The binder covers a largely hydrophobic surface near the C-terminal end of its target, a phage envelope protein from Bacteroidota, or possibly one domain of it. Strands form the middle of this surface, with short helical segments and a loop at its edges. All complexes described here are modeled, and the binding outcomes drawn from them are predictions, not measurements.

Target sequence: MFTIAEIKAAHSNVKSGADFPAYITTIHGMGVIRYDVYVSDGHTDYYGERDFKISSDGKYDQLTISDVSNPGQFKVDLKAHQQGKTDYLTFCKDAAKSGVYKWQVVMKTLTCIYFDGAGQALLAEIIPQ

Starting design, a three-helix minibinder of 63 residues: SFEEFLKGVDGETARRFSSLADRMEAAAELIKADPGNEAARKRHASLLQQFNDLLEEYRAKNQ

This is the structural model for those sequences.
């Protein structure tokens, strides 16, 4: 089993996107099989085997999630963010406006899947490199 | 979760998503074993594109 403190310690070594693959390898080795990031406040649910689950605190003031999803606009905003044109909070605000409720990082497929508030999958991406 | 999403789609579409996910997992295993495996990275990216094409197809049918 893993703890929030252990995950935070692993995350503290991430100084840029180049460090993210090592972070993913580390938390996967600790037993994290997936995690869900919630756009509303940035909190994260970390899942292990046998329904083990722990949660982080929120990272920012609550955002309103649009109840109308816009996958097309979200793709544009995600690309802009990947190109370094927006910071993390701006990206989360853009995602909220386009109806993204959460995204899920899945360790066994090395994918990130974005969902709306109705549970519909909107877009999948490769885990950032 | 993705599994919960699959429960909400028709059986044929769910099987197509599951087949793509299984193939992405296989490609991901090769990438984890050898991060420099360019063929596995290209296959993973191609399967991801097919997965996103299927998502767009599904949404067009189900609004």
């Amino acid at each position: 089993m893993f703890t929030i403190a252990e995950i935070k310690a692993a995350h503290s070594n991430v100084k840029s996107g180049a460090d993210f693959p090592a972070y993913i390898t580390t938390i996967h080795g600790m037993g994290v099989i997936r995690y869900d990031v919630y756009v509303s406040d940035g909190h994260t649910d970390y899942y292990g085997e046998r329904d083990f689950k722990i949660s982080s605190d929120g990272k920012y003031d609550q955002l309103t999630i649009s109840d109308v999803s816009n996958p097309g606009q979200f793709k544009v905003d995600l690309k802009a963010h990947q190109q370094g044109k927006t910071d993390y909070l701006t990206f989360c605000k853009d995602a909220a406006k386009s109806g993204v409720y959460k995204w899920q990082v899945v360790m066994k497929t090395l994918t990130c899947i974005y969902f709306d508030g109705a549970g519909q999958a909107l877009l999948a991406e490769i885990i950032p490199q | 979760s993705f599994e919960e999403f699959l429960k909400g789609v028709d059986g044929e579409t769910a099987r197509r998503f599951s087949s793509l996910a299984d193939r992405m997992e296989a490609a991901a295993e090769l990438i984890k074993a050898d991060p420099g495996n360019e063929a596995a990275r290209k296959r993973h990216a191609s399967l991801l594109q097919q997965f996103n094409d299927l998502l767009e197809e599904y949404r067009a049918k189900n609004q």

The binder's first helix sets Phe2 and Phe5 against target Ile113, Gln120 and Ala121. Its second helix meets target Met107 through Leu110, and its third runs along target Ala121 through Ile126. Each candidate is made from, and compared with, the baseline, meaning the best design so far.

Arginine in place of Phe51 and valine in place of Arg59, when put into the starting design, shift predicted binding very unfavorably. In the baseline, these third-helix residues both touch the target: Phe51 rests on target Ala124, while Arg59 lies against target Pro71 and hydrogen-bonds to the backbone of target Leu122. The candidate has no reliable bound model. Burying a charge and removing a hydrogen-bond donor could each be costly.

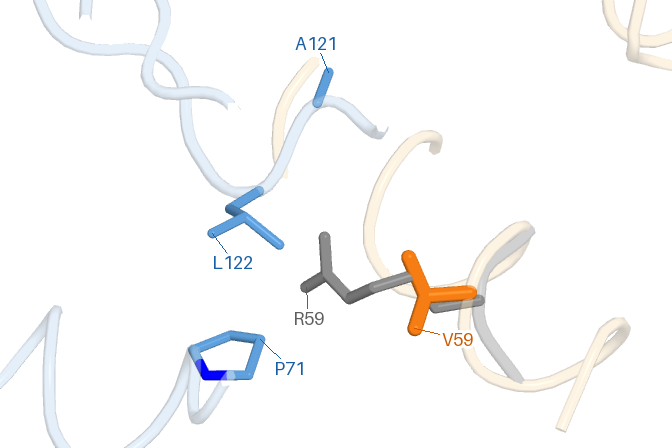
Valine in place of Arg59, overlaid on the baseline pose near target Pro71, Ala121 and Leu122, with the old side chain gray, the new one orange and target residues blue. The close-ups each come from a single predicted structure, whose polar contacts are dashed; the text goes by what most predictions agree on, which may be fewer bonds.

With phenylalanine in place of Leu55 and isoleucine in place of Arg59, the modeled grip on the target is far looser than before. Binder Leu55 normally fits against target Ala121 and Leu123, but the new contacts are uncertain. A rigid ring may crowd that site, and isoleucine cannot supply the arginine's side-chain hydrogen bond.

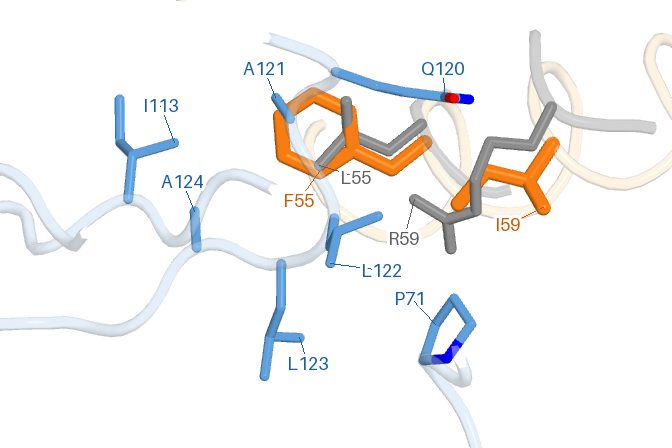
Phenylalanine in place of Leu55 and isoleucine in place of Arg59, with target Pro71, Ile113 and Gln120 through Ala124.

Isoleucine in place of both His44 and Arg59: a much worse predicted binder. On the third helix, Ile44 keeps the histidine's contact with target Ile126 but loses target Leu110 and the hydrogen bond to the backbone of target Thr109. Ile59 leaves target Pro71 and touches target Leu122 without bonding to it. Binder Tyr58 gains contact with target Gln120, apparently too little to offset the lost backbone bonds.

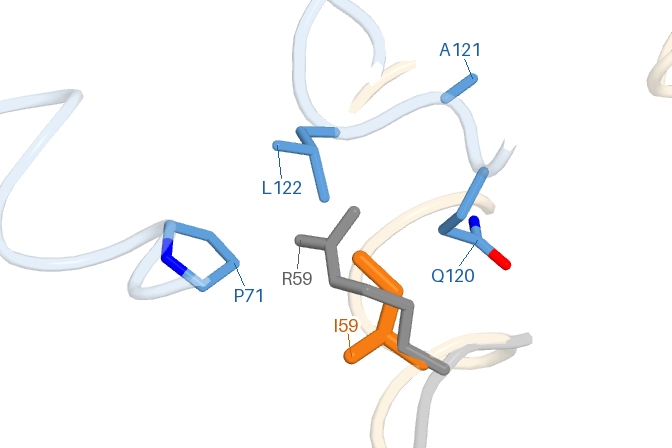
Isoleucine in place of Arg59, with target Pro71 and Gln120 through Leu122.

The next candidate carries aspartate in place of Glu25 and leucine in place of Ala28; computed affinity falls far below the baseline. On the second helix, Glu25 normally forms a salt bridge with target Lys108, and Ala28 sits against target Thr109 and Leu110. No dependable pose emerges. One possibility is that leucine holds the helix off a surface that alanine lets it approach closely.

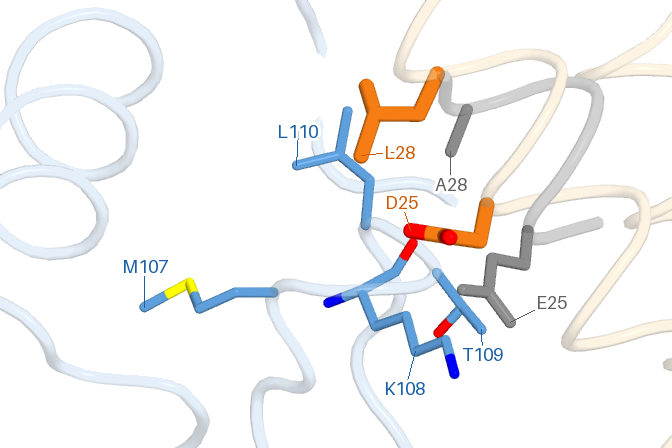
Leucine in place of Ala28 and aspartate in place of Glu25, with target Met107 through Leu110.

Glutamine in place of Glu25 and proline in place of Arg41 shift predicted binding sharply for the worse. Binder Arg41 only grazes target Gln129 in the baseline, and the candidate cannot be placed with confidence. Glutamine removes the charge facing target Lys108, while proline, which lacks a backbone amide hydrogen, may disrupt the third helix.

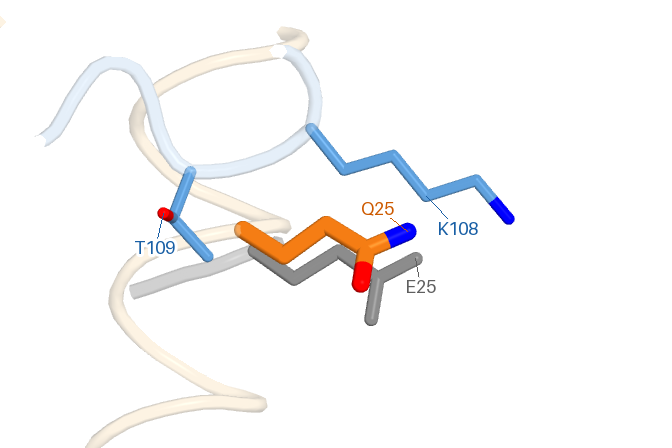
Glutamine in place of Glu25, with target Lys108 and Thr109.

The variant with tyrosine in place of Phe2 and leucine in place of Ala28 is expected to hold the target much more loosely. Its bound position is unresolved. Tyrosine adds a polar hydroxyl to the ring that meets target Ile113, and leucine again adds bulk opposite target Thr109 and Leu110. Either could be responsible.

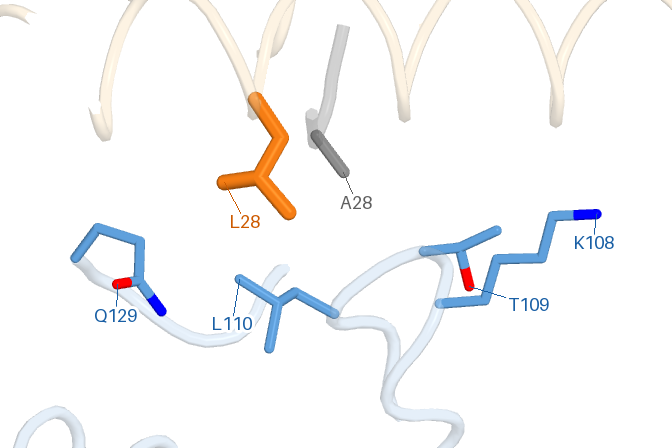
Leucine in place of Ala28, with target Lys108 through Leu110 and Gln129.

Glutamine in place of Lys32 and tyrosine in place of Arg59: a far worse binder, as modeled. On the second helix, Gln32 still touches target Leu110 but loses the lysine's hydrogen bond to the backbone of target Met107. Tyr59 trades target Pro71 and Leu122 for contact with target Gln120 and a bond to the backbone of target Ala121. Long, positively charged donors may suit these backbone sites better than neutral ones.

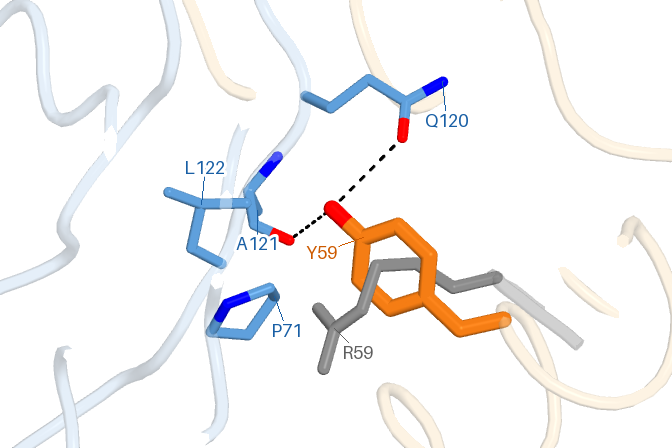
Tyrosine in place of Arg59, with target Pro71 and Gln120 through Leu122.

Leucine goes in place of Phe2 and aspartate in place of Glu25; predicted affinity decreases relative to the baseline. Leu2 loses the ring's contact with target Ile113 and only skims target Gln104 and Phe115. Asp25 preserves the contact and salt bridge with target Lys108, whose backbone gains a hydrogen bond from binder Lys32. Lost packing at position 2 looks the likelier cause, though neither mutation is tested alone.

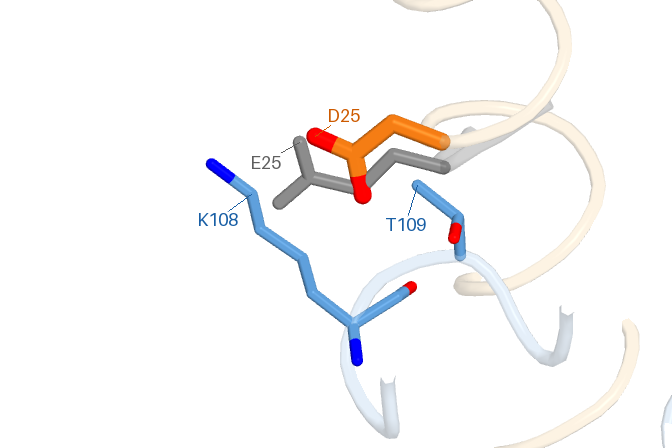
Aspartate in place of Glu25, with target Lys108 and Thr109.

Glutamine in place of Glu25 and phenylalanine in place of Leu55, introduced together, move computed binding in a strongly unfavorable direction. There is no trustworthy complex to inspect. The pair may weaken both ends of the interface, removing the attraction to target Lys108 while crowding target Ala121 and Leu123.

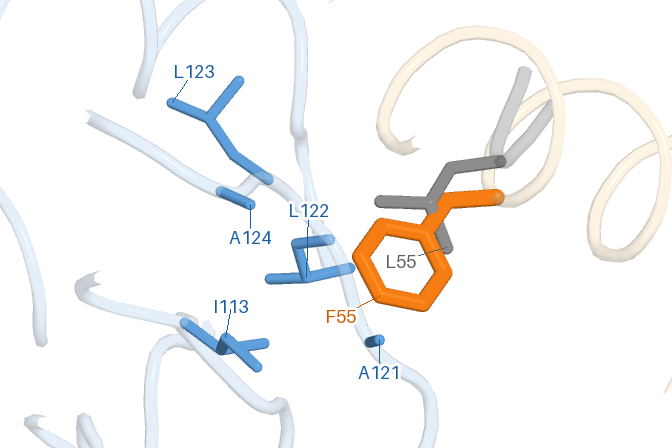
Phenylalanine in place of Leu55, with target Ile113 and Ala121 through Ala124.

With lysine in place of Glu25 and isoleucine in place of Ala28, the predicted grip is much looser than before. The model settles on no clear arrangement. Lysine could repel target Lys108 where glutamate attracts it, and isoleucine is both bulkier than alanine and less suited to a helix.

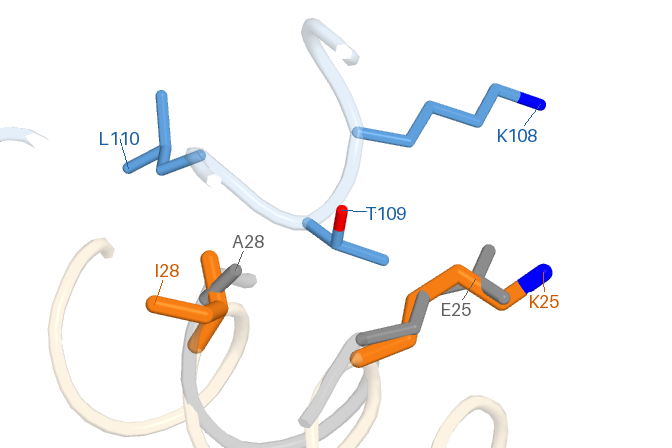
Isoleucine in place of Ala28 and lysine in place of Glu25, with target Lys108 through Leu110.

Valine in place of Ala21 and isoleucine in place of Leu55: a better predicted binder. On the second helix, Val21 just brushes target Thr109, as alanine does. Ile55 keeps target Ala121 and Leu123 and adds target Leu122, suggesting that its branching fits the strand well. Elsewhere, binder Phe2 picks up target Phe115, and binder Phe51 picks up target Ile113. Binder Arg59 exchanges its contact with target Pro71 and its backbone bond to target Leu122 for a hydrogen bond to target Ser69. The gain cannot be assigned to one mutation, and both enter the baseline.

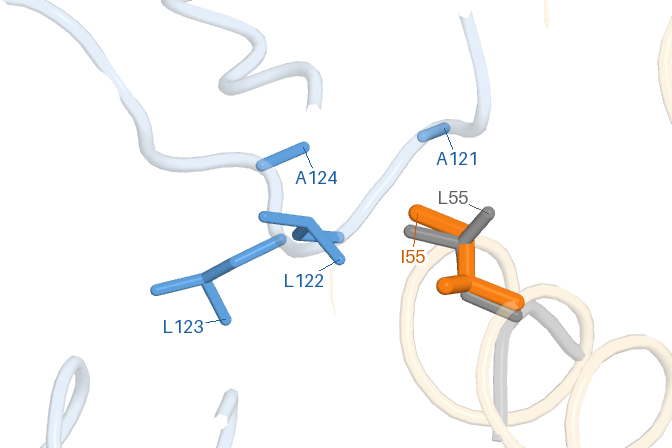
Isoleucine in place of Leu55, with target Ala121 through Ala124.

The new baseline receives glutamine in place of Met24 and phenylalanine in place of Leu48; expected affinity drops steeply. Beforehand, Met24 on the second helix touches target Thr109, and Leu48 on the third lies across target Ala124, Glu125 and Ile126. The replacements have no credible pose. Glutamine may weaken hydrophobic packing, and a broad ring may sit poorly on the strand.

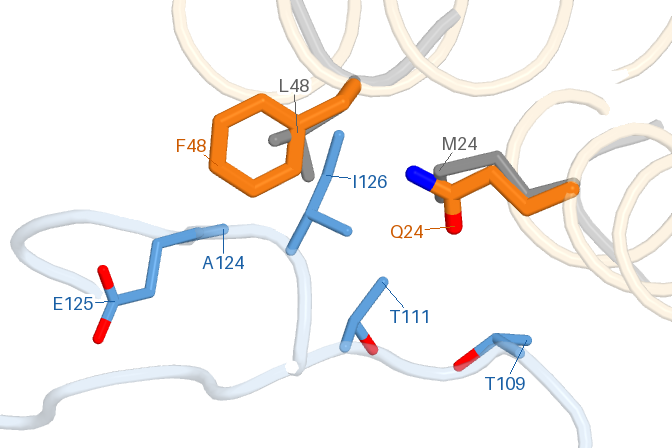
Phenylalanine in place of Leu48 and glutamine in place of Met24, with target Thr109, Thr111 and Ala124 through Ile126.

Glutamine in place of both Glu25 and Ile55 shifts modeled binding very unfavorably. In this baseline, Glu25 rests against target Lys108 and Thr109, and Ile55 covers target Ala121 through Leu123. Where the glutamines would lie is unclear, but a polar amide is plausibly a poor match for the nonpolar patch under position 55.

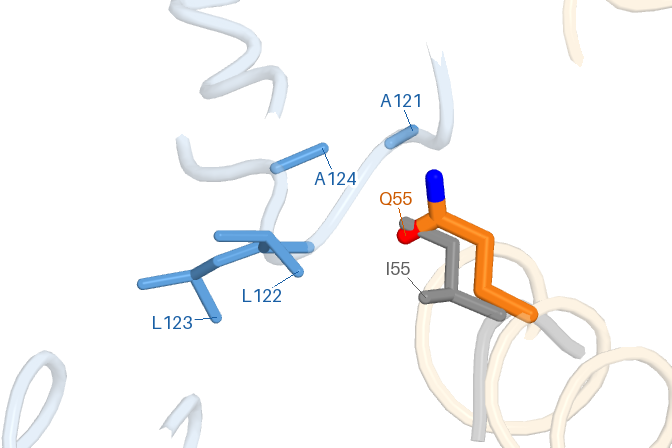
Glutamine in place of Ile55, with target Ala121 through Ala124.

The variant with arginine in place of Lys32 and lysine in place of Leu48 has a tighter predicted grip than before. Arg32 gives up target Leu110, reaches target His28, and hydrogen-bonds to the backbone of target Lys108 as well as Met107, which suits arginine's broad, donor-rich tip. Lys48 retains the leucine's contacts along target Ala124 through Ile126 and adds a salt bridge to target Glu125, so its hydrocarbon stem seems to stand in for leucine. Binder Met24 gains target Thr111, while binder Arg59 loses contact with target Leu122 and a salt bridge to target Asp116. Either mutation may contribute, and both are carried forward.

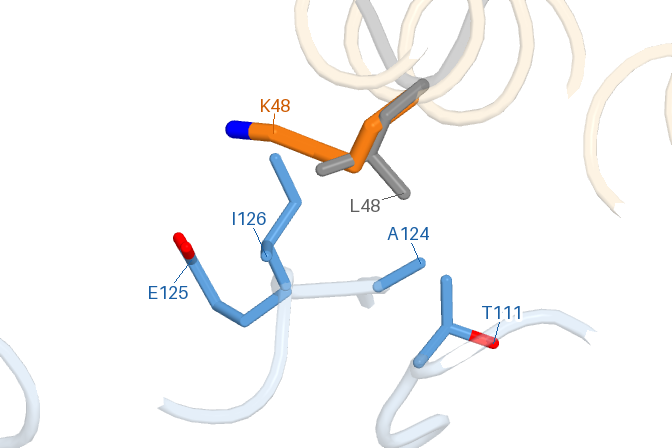
Lysine in place of Leu48, with target Thr111 and Ala124 through Ile126.

Tyrosine in place of Phe5 and asparagine in place of Tyr58: a better binder, by prediction. Tyr5 lies on target Gln120 and Ala121 just as phenylalanine does, while position 58 on the third helix goes from a glancing touch on target Gln120 to no consistent contact. Binder Arg59 returns to target Pro71 and drops its bond to target Ser69, and binder Phe2 leaves target Phe115. These contacts do not explain the improvement. Both mutations join the baseline.

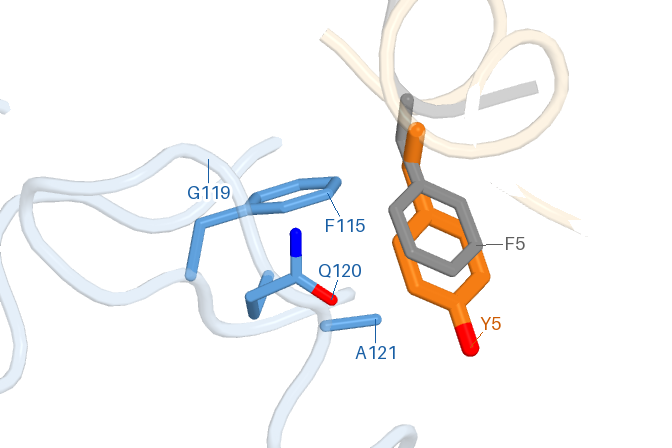
Tyrosine in place of Phe5, with target Phe115 and Gly119 through Ala121.

Tryptophan goes in place of Tyr5 and lysine in place of Arg32; computed affinity decreases greatly. Trp5 keeps target Ala121 but swaps target Gln120 for Phe115. Lys32 regains target Leu110 and still bonds to the backbone of target Met107, but loses target His28 and the backbone bond to target Lys108. That loss may matter, as may the larger ring's altered seat on the loop.

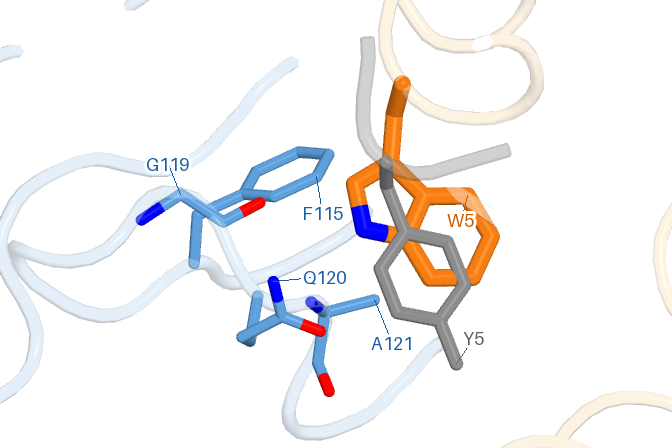
Tryptophan in place of Tyr5, with target Phe115 and Gly119 through Ala121.

Leucine in place of Arg32 and tyrosine in place of Lys48, when put into the baseline, shift predicted binding heavily for the worse. Leu32 touches only target Leu110 and makes none of the arginine's hydrogen bonds. Tyr48 still covers the strand and bonds to the backbone of target Ala124, but forfeits the salt bridge with target Glu125. Binder Tyr5 gains target Phe115, and binder Met24 loses target Thr111. The new contacts appear not to make up for those of the charged residues.

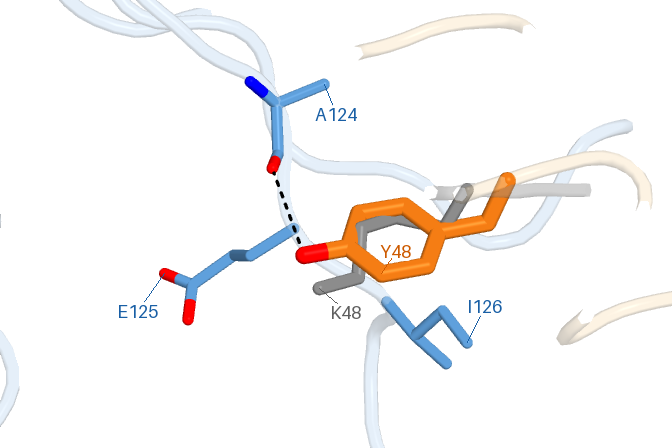
Tyrosine in place of Lys48, with target Ala124 through Ile126.

With lysine in place of Arg32 and phenylalanine in place of Ile55, the modeled grip is far looser than before. No convincing bound structure results. Lysine probably gives up part of the arginine's hold on the backbone of target Met107 and Lys108, and the ring may again be too large for the site at target Ala121 through Leu123.

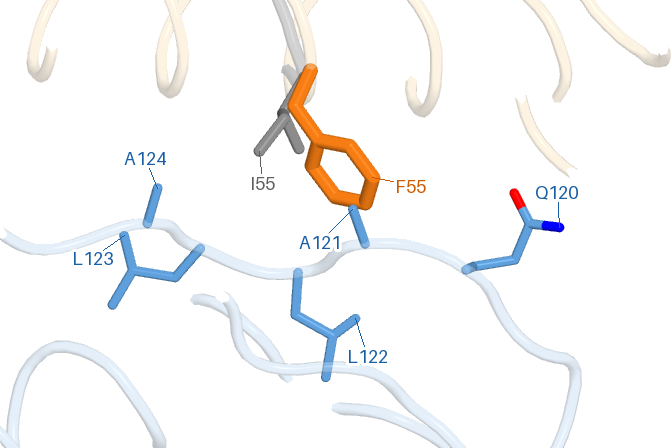
Phenylalanine in place of Ile55, overlaid on the baseline pose near target Gln120 through Ala124.

The best design overall has tyrosine in place of Phe5, valine in place of Ala21, arginine in place of Lys32, lysine in place of Leu48, isoleucine in place of Leu55 and asparagine in place of Tyr58. Its interface is modeled with confidence, and it is predicted to bind far better than the starting design.

Final sequence: SFEEYLKGVDGETARRFSSLVDRMEAAAELIRADPGNEAARKRHASLKQQFNDLIEENRAKNQ

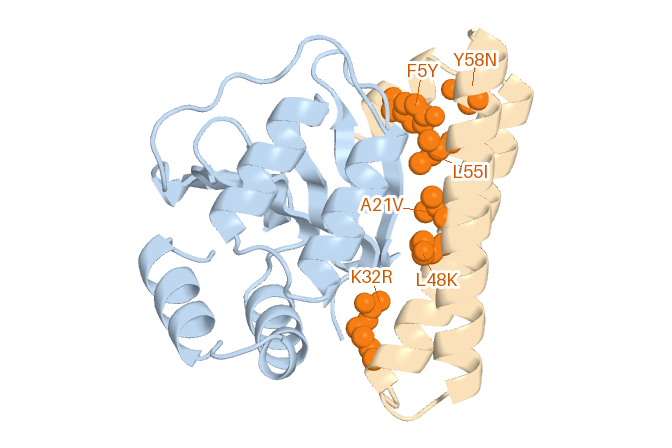
The whole final complex, with the target pale blue, the binder pale orange and side chains that differ from the start as orange spheres.

Because every candidate changes two residues, preferences at single positions remain inferences. The predictions favor a hydrophobic center, with binder Phe2 and Phe51 on target Ile113, a tyrosine at binder position 5 on the Gln120–Ala121 loop of the target, and a branched aliphatic residue such as isoleucine at 55 along target Ala121 through Leu123. On the second helix, they favor keeping Met24, Glu25, a small Ala28 and Ile31 against target Lys108 through Thr111.

Around that center, the predictions favor side chains that bond to the target's backbone: binder Arg32 to Met107 and Lys108, His44 to Thr109, Asn52 to Ala124, and Arg59 to Ala121. Lysine at binder position 48 both covers the strand and pairs with target Glu125. The changes they disfavor, at least in the pairs tried, are added bulk at 28, aromatic rings at 48 or 55, polar or charged replacements at 24, 51 or 55, loss of the negative charge at 25, proline within the third helix, and removal of the hydrogen-bond donors at 32, 44 and 59.